# A minibinder on the surface of a PAS domain

The binder covers a patch of a PAS domain-containing protein from Rhodospirillales. Short helices form one side of the patch and strands the other, with leucines and prolines lying among charged side chains.

Target sequence: MFDVKQSASAFRDTIKSQPLARLYDYWVSKSRGGRLPSRAQIDPLDVPELLPIIFLVDVAWSRGEPDFRFRLVGSKITEIVGSDPTGRNFSSFYDDANLAPMTELYSRVARHGEPFVNNSSAPFSDKDFVKLARLLLPLSEDGEQVDMILGALVFENV

Starting binder, 63 residues: MKEELVKKFKEKVEEMIPDASPEAREAYEEYKKLGGNGDAIKETENGLKLFKFLNVVYAAMQQ

Backbone model:
């Protein structure tokens, strides 16, 4: 399992967006003994300035393969997307061009239990001209298997 | 600095919660009973209404 405290400084330096760095530091602060934080340790009232840009994804494992569903999505994200994806599986939300890349990306986070940060075009229908920074942070109830991903998106002003 | 923002946010939530939907108010009372544990803001209808209300509270603080 990823050792949150031992790996924190190297990964932390790769985060250029300040709101994303803040969420990362919060997530690190909730680790106990280097283990991944659980969902129960994450309190949205602790990070009010981030509420519009955070989201949660359920990770359901079947026969060693993960499946992803949006559980909760911040108001800035729903504004940009134009709808609230809460409750939808990735397969019902993403278009054909984005489903496989997004599923692969989240699958790597879920399998490795490691944080991830990048920049990309927005993976939503009719929004590929929008750029974003993305942070994905694994959560685990039992410290062994990732069961949820805490994410944040910072959108470029256009 | 973030402790001050969190304190002000929680105070603003208390100020504005009477204007929230009954479902959001019920979820907030459960959250308080559980000592602020994140599981209290569940991805149920009530918990989602509370989450959306919290977004409104933060936006109001920025005005």
């Amino acid at each position: 399992m990823f050792d949150v405290k031992q790996s924190a400084s190297a990964f932390r330096d790769t985060i250029k967006s300040q709101p994303l760095a803040r969420l990362y530091d919060y997530w690190v602060s909730k680790s106990r003994g280097g283990r991944l934080p659980s969902r129960a340790q994450i309190d949205p009232l602790d990070v009010p300035e981030l509420l519009p840009i955070i989201f949660l994804v359920d990770v359901a494992w079947s026969r060693g393969e993960p499946d992803f569903r949006f559980r909760l999505v911040g108001s800035k994200i729903t504004e940009i997307v134009g709808s609230d994806p809460t409750g939808r599986n990735f397969s019902s939300f993403y278009d054909d061009a984005n489903l496989a890349p997004m599923t692969e990306l989240y699958s790597r986070v879920a399998r490795h239990g490691e944080p991830f940060v990048n920049n990309s075009s927005a993976p939503f229908s009719d929004k590929d001209f929008v750029k974003l920074a993305r942070l994905l942070l694994p959560l685990s109830e039992d410290g062994e298997q990732v069961d949820m991903i805490l994410g944040a998106l910072v959108f470029e002003n256009v | 600095m973030k402790e001050e923002l969190v304190k002000k946010f929680k105070e603003k939530v208390e100020e504005m919660i009477p204007d929230a939907s009954p479902e959001a108010r019920e979820a907030y009372e459960e959250y308080k009973k559980l000592g602020g544990n994140g599981d209290a803001i569940k991805e149920t209808e009530n918990g989602l209404k509370l989450f959306k209300f919290l977004n409104v509270v933060y936006a109001a603080m920025q005005q």

All structures and effects here are computed, not measured, with each effect drawn from comparing predicted interfaces. Every design makes replacements in the incumbent, the best binder so far, and is judged against it.

## Helix 4 and its neighbors

What does Y58F do, removing the hydroxyl from a binder tyrosine that rests against target P48 and E49? The design ranks worse. No reliable binding pose emerges. The hydroxyl may matter, but the tyrosine's contacts do not reveal why.

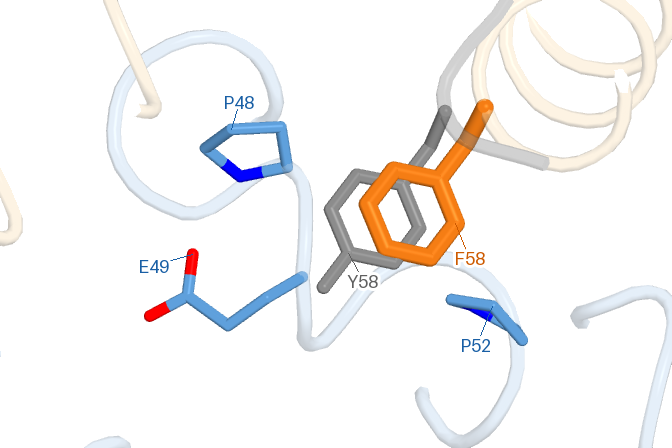
Y58F beside target P48, E49 and P52, with the old side chain gray, the new one orange and target residues blue. Only one of the repeated predictions is pictured each time, with dashes for its possible hydrogen bonds; the description keeps to bonds found in a majority of the models.

How about N37L/E43Y, where binder N37 grazes target A40 and binder E43 forms salt bridges with target R39 and R71? The ranking is essentially unchanged. The leucine finds no lasting partner, while the tyrosine lies against target L56, R71 and L72. Its nonpolar contact may offset the lost charge pairing.

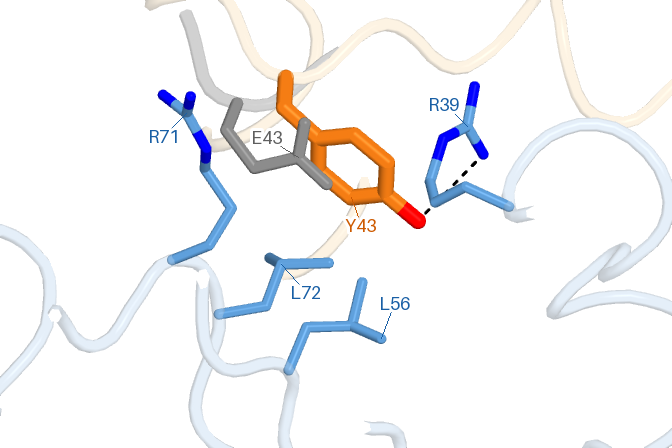
E43Y with target R39, L56, R71 and L72.

Binder F9 touches target L45, P48 and L51, while binder N55 meets target L51 and hydrogen-bonds to target S75, backbone included. What follows from F9L/N55Q? This is a poorer predicted binder, and its placement is uncertain. A smaller hydrophobe or an overlong amide could each spoil the fit.

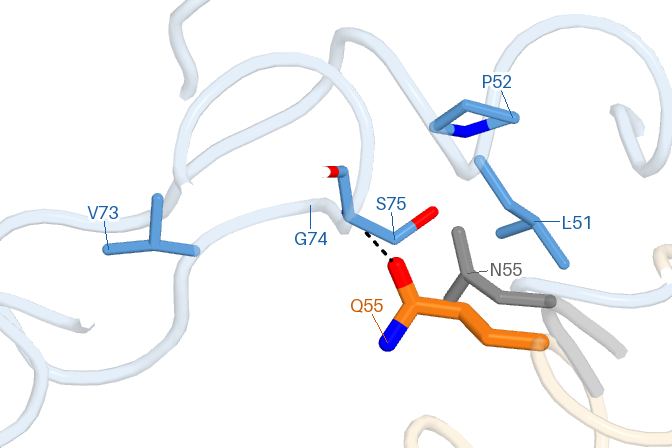
N55Q near target L51, G74 and S75.

And F9L/Y58L, which puts leucines in place of the two binder rings flanking target P48? It ranks far worse, with no dependable pose. Leucines may cover this proline less well than flat rings, though neither replacement is tested alone.

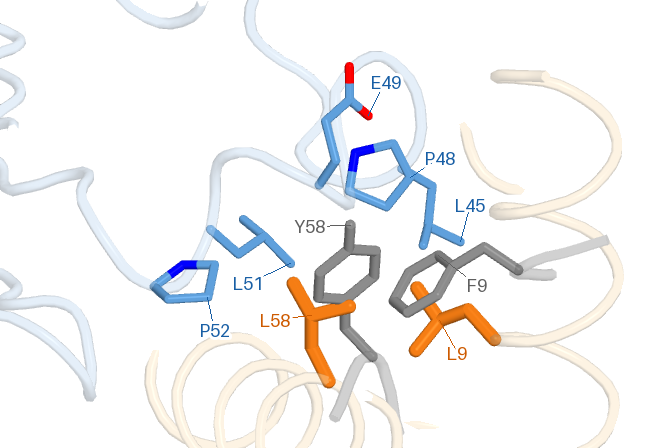
F9L and Y58L around target L45, P48, E49 and L51.

## The approach to helix 3

Does L34N matter, in a binder loop where the leucine has no persistent target contact? The computed effect is negligible. Asparagine also stays clear of the target, which probably explains the tolerance.

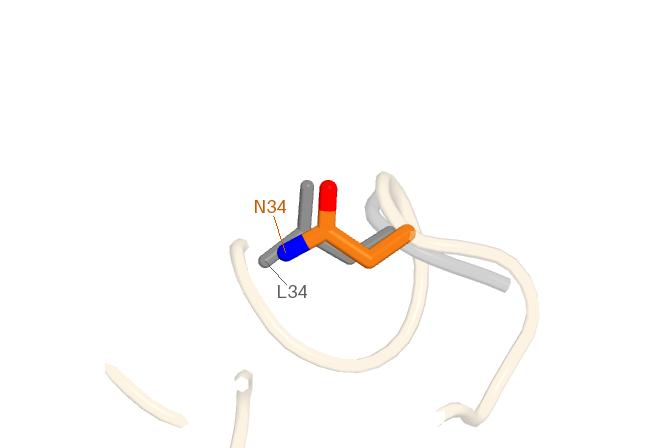
L34N, with no target residue near enough to draw.

What of D39N, which neutralizes a binder aspartate that only brushes target A40? It ranks about level with the incumbent. The asparagine has no regular partner, so the charge seems to contribute little in this arrangement.

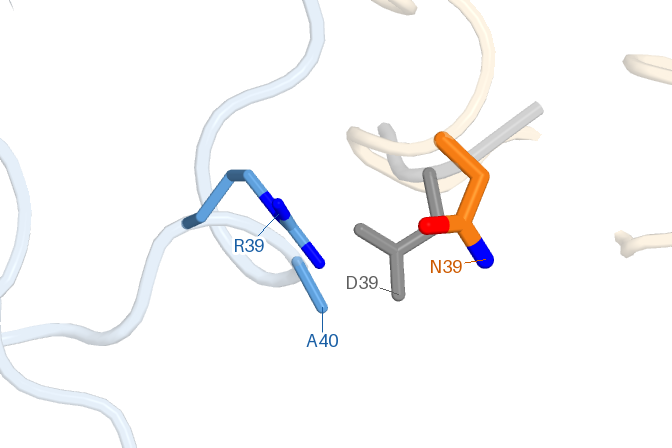
D39N near target R39 and A40.

Binder G38 hydrogen-bonds through its backbone to target R39, and binder F51 nestles among target L51, L72, V73 and G74. How does G38S/F51K fare? The pair is computed to be strongly unfavorable, and the model cannot settle on a pose. Putting a charge into that nonpolar hollow is a plausible cause, though the serine may share responsibility.

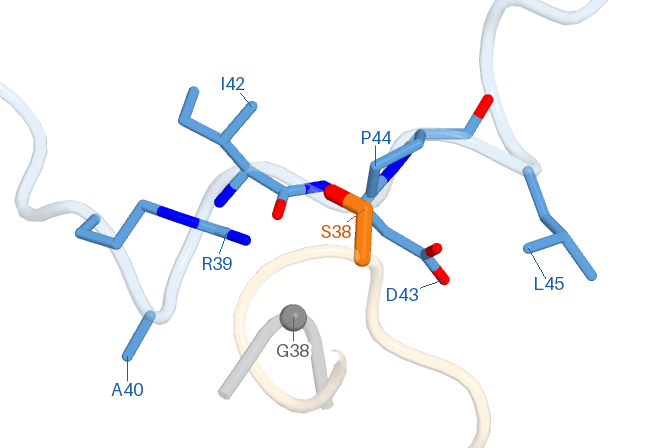
G38S, laid onto the earlier design's pose, near target R39, A40, I42 and D43.

## Around the target's L45

What comes of V6I/A60S, given that binder V6 touches target D46 and P48 while binder A60 makes no sustained contact? The ranking hardly moves. Isoleucine keeps the valine's partners and serine gains none, suggesting room for an extra carbon at position 6.

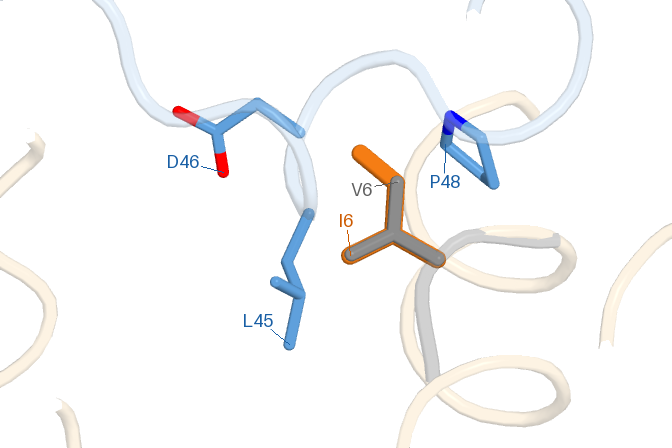
V6I beside target L45, D46 and P48.

Binder Y31, in helix 2, leans on target D43 and L45 and hydrogen-bonds to that aspartate. What happens with Y31F? The result is a poorer predicted binder without a trustworthy pose. Phenylalanine has no hydroxyl to offer the carboxylate, and that is the likely cost.

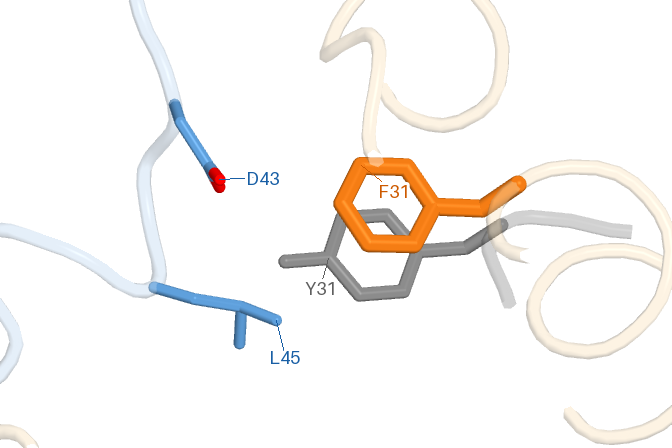
Y31F with target D43 and L45.

Next is Y28M/L54M: binder Y28 just reaches target L45, and binder L54 sits against it. How do two methionines compare? They rank worse, leaving the binding geometry unresolved. Flexible chains may cradle the target leucine less well, but their effects cannot be separated.

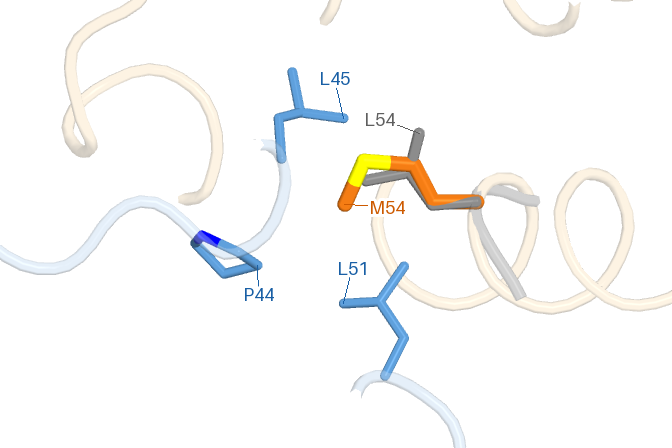
L54M near target P44, L45 and L51.

What about V6I/K52F, which changes the valine beside target D46 and P48 along with the binder lysine that forms a salt bridge with target D84? This is computed to be unfavorable, and no convincing pose is found. Since V6I was tolerated earlier, suspicion falls on the lost salt bridge.

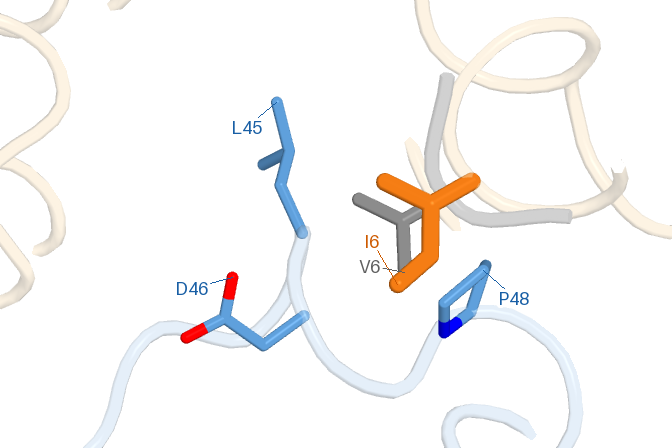
V6I against target L45, D46 and P48.

## Helix 3 and the start of helix 4

Binder G38 has its backbone hydrogen bond to target R39, and binder L48 touches target T86. What do the prolines of G38P/L48P bring? The design is a better predicted binder and becomes the incumbent. Binder P38 trades the hydrogen bond for contact with target A40, I42 and D43, while binder P48 reaches target L72 as well as T86. Proline often suits the first turn of a helix, so stiffening may help alongside the new contacts, but neither replacement can claim the credit alone.

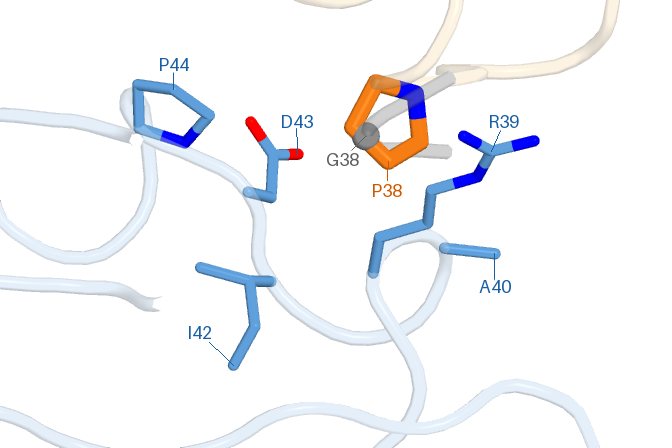
G38P beside target R39, A40, I42 and D43.

In this incumbent, binder E43 keeps a salt bridge with target R71. What does E43M do? It ranks better and is carried forward. Methionine lies along target R39, and binder D39 gains a salt bridge to that same arginine. The benefit may come from this rearrangement as much as from methionine itself. Together with the earlier tyrosine result, it suggests that position 43 needs no negative charge.

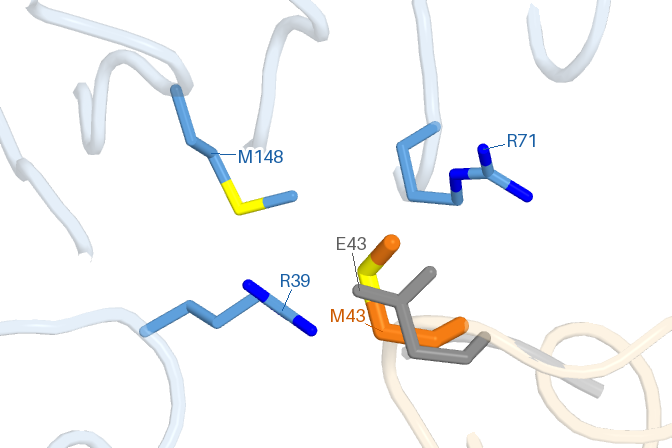
E43M with target R39, R71 and M148.

Binder K42 hydrogen-bonds to the backbone of target R39 and I42, touches target L56, and bonds through its own backbone to target R71. Where does K42I lead? It is computed to be strongly favorable, giving a new incumbent. The isoleucine keeps the backbone bond to R71 and fits against target R39, L56 and M148. A compact hydrophobe probably suits this recess better than a positive charge near two arginines, even at the cost of the lysine's hydrogen bonds.

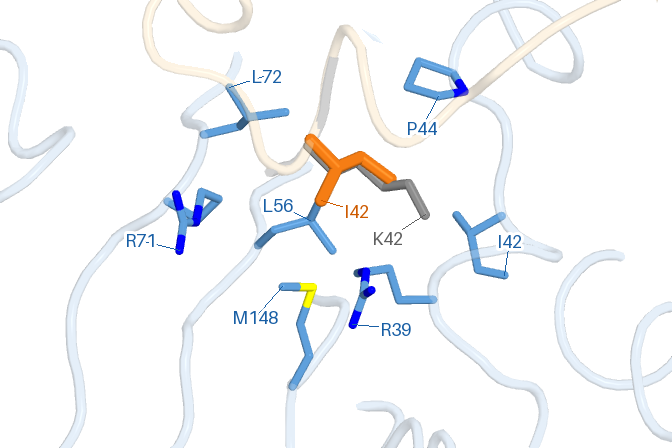
K42I among target R39, L56, R71 and M148.

Binder P48 now contacts target L72 and T86, and binder Y58 covers target P48, E49 and P52. What is the effect of P48G/Y58R? The design ranks worse and is set aside. Glycine only skims target L72. Arginine stays against target P48 and E49 and hydrogen-bonds to that proline's backbone, but loses target P52. Elsewhere, binder P38 picks up target A40 while binder F51 loses target L51. Thinner nonpolar contact at either replaced position could be responsible.

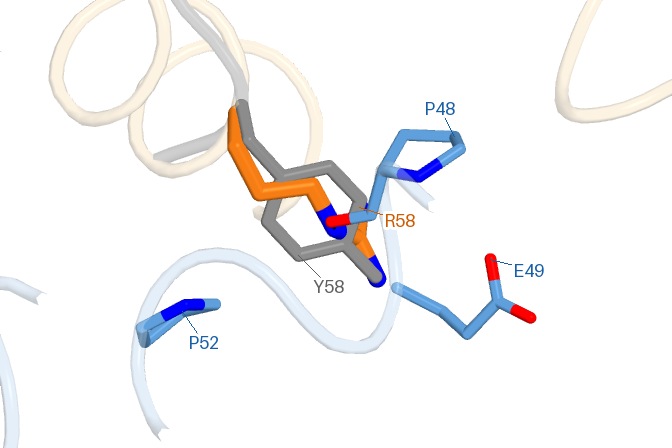
Y58R beside target P48, E49 and P52.

How does P38L compare, putting leucine where the binder proline meets target I42 and D43? It is a far poorer predicted binder. The leucine touches target R39, I42, P44 and L56, and binder residues 37 to 39 gain hydrogen bonds. However, binder Y31 no longer rests on target D43, binder M43 leaves target R39, and binder F51 leaves target P44. The larger side chain seems to shift helix 3 at its neighbors' expense.

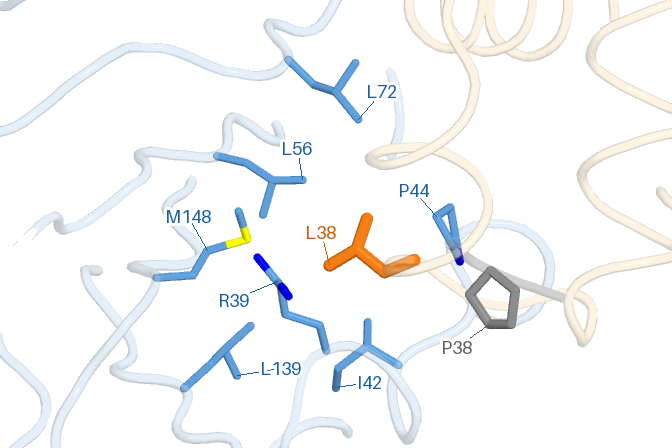
P38L among target R39, I42, P44 and L56.

Binder I42 sits against target R39, L56 and M148, with a backbone bond to target R71. What does the ring of I42F do there? It ranks worse, so isoleucine stays. Phenylalanine retains that bond and the contacts with R39 and L56, adding target I42, P44 and L72 but losing M148. Shape appears to count for more here than the breadth of contact.

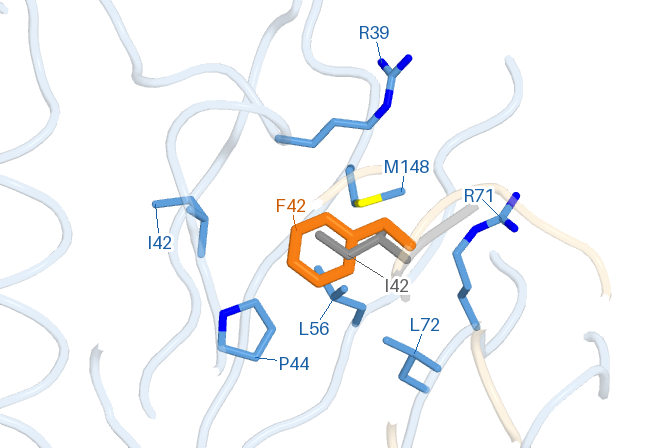
I42F with target R39, P44, L56, L72 and M148.

## The whole interface

The best design carries G38P/K42I/E43M/L48P. It is a far better predicted binder than the start, and its interface is modelled with confidence.

Final binder: MKEELVKKFKEKVEEMIPDASPEAREAYEEYKKLGGNPDAIIMTENGPKLFKFLNVVYAAMQQ

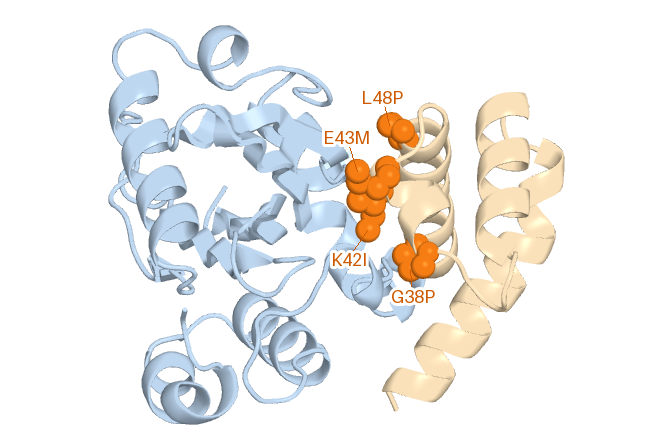
The final complex, with the target pale blue, the binder pale orange and side chains that differ from the start as orange spheres.

What does this target want? In helix 3, the predictions favor a branched hydrophobe at binder position 42, against target L56 and M148, over lysine or phenylalanine. They favor methionine at 43, along target R39 and R71, with binder D39 pairing with target R39. Prolines at binder positions 38 and 48 are favored as a pair, and leucine at 38 is best avoided.

Elsewhere, the predictions favor keeping the starting chemistry. The clearest cases are binder Y31, bonded to target D43, and binder Y58, over target P48, where phenylalanine falls short in both places. Evidence from paired replacements also supports aromatic rings at binder F9 and F51, leucine at 54, a positive charge at 52 facing target D84, and the short amide of N55 at target S75. The changes to avoid are those that shrink these rings, put a charge among the target's leucines, or remove those polar partners.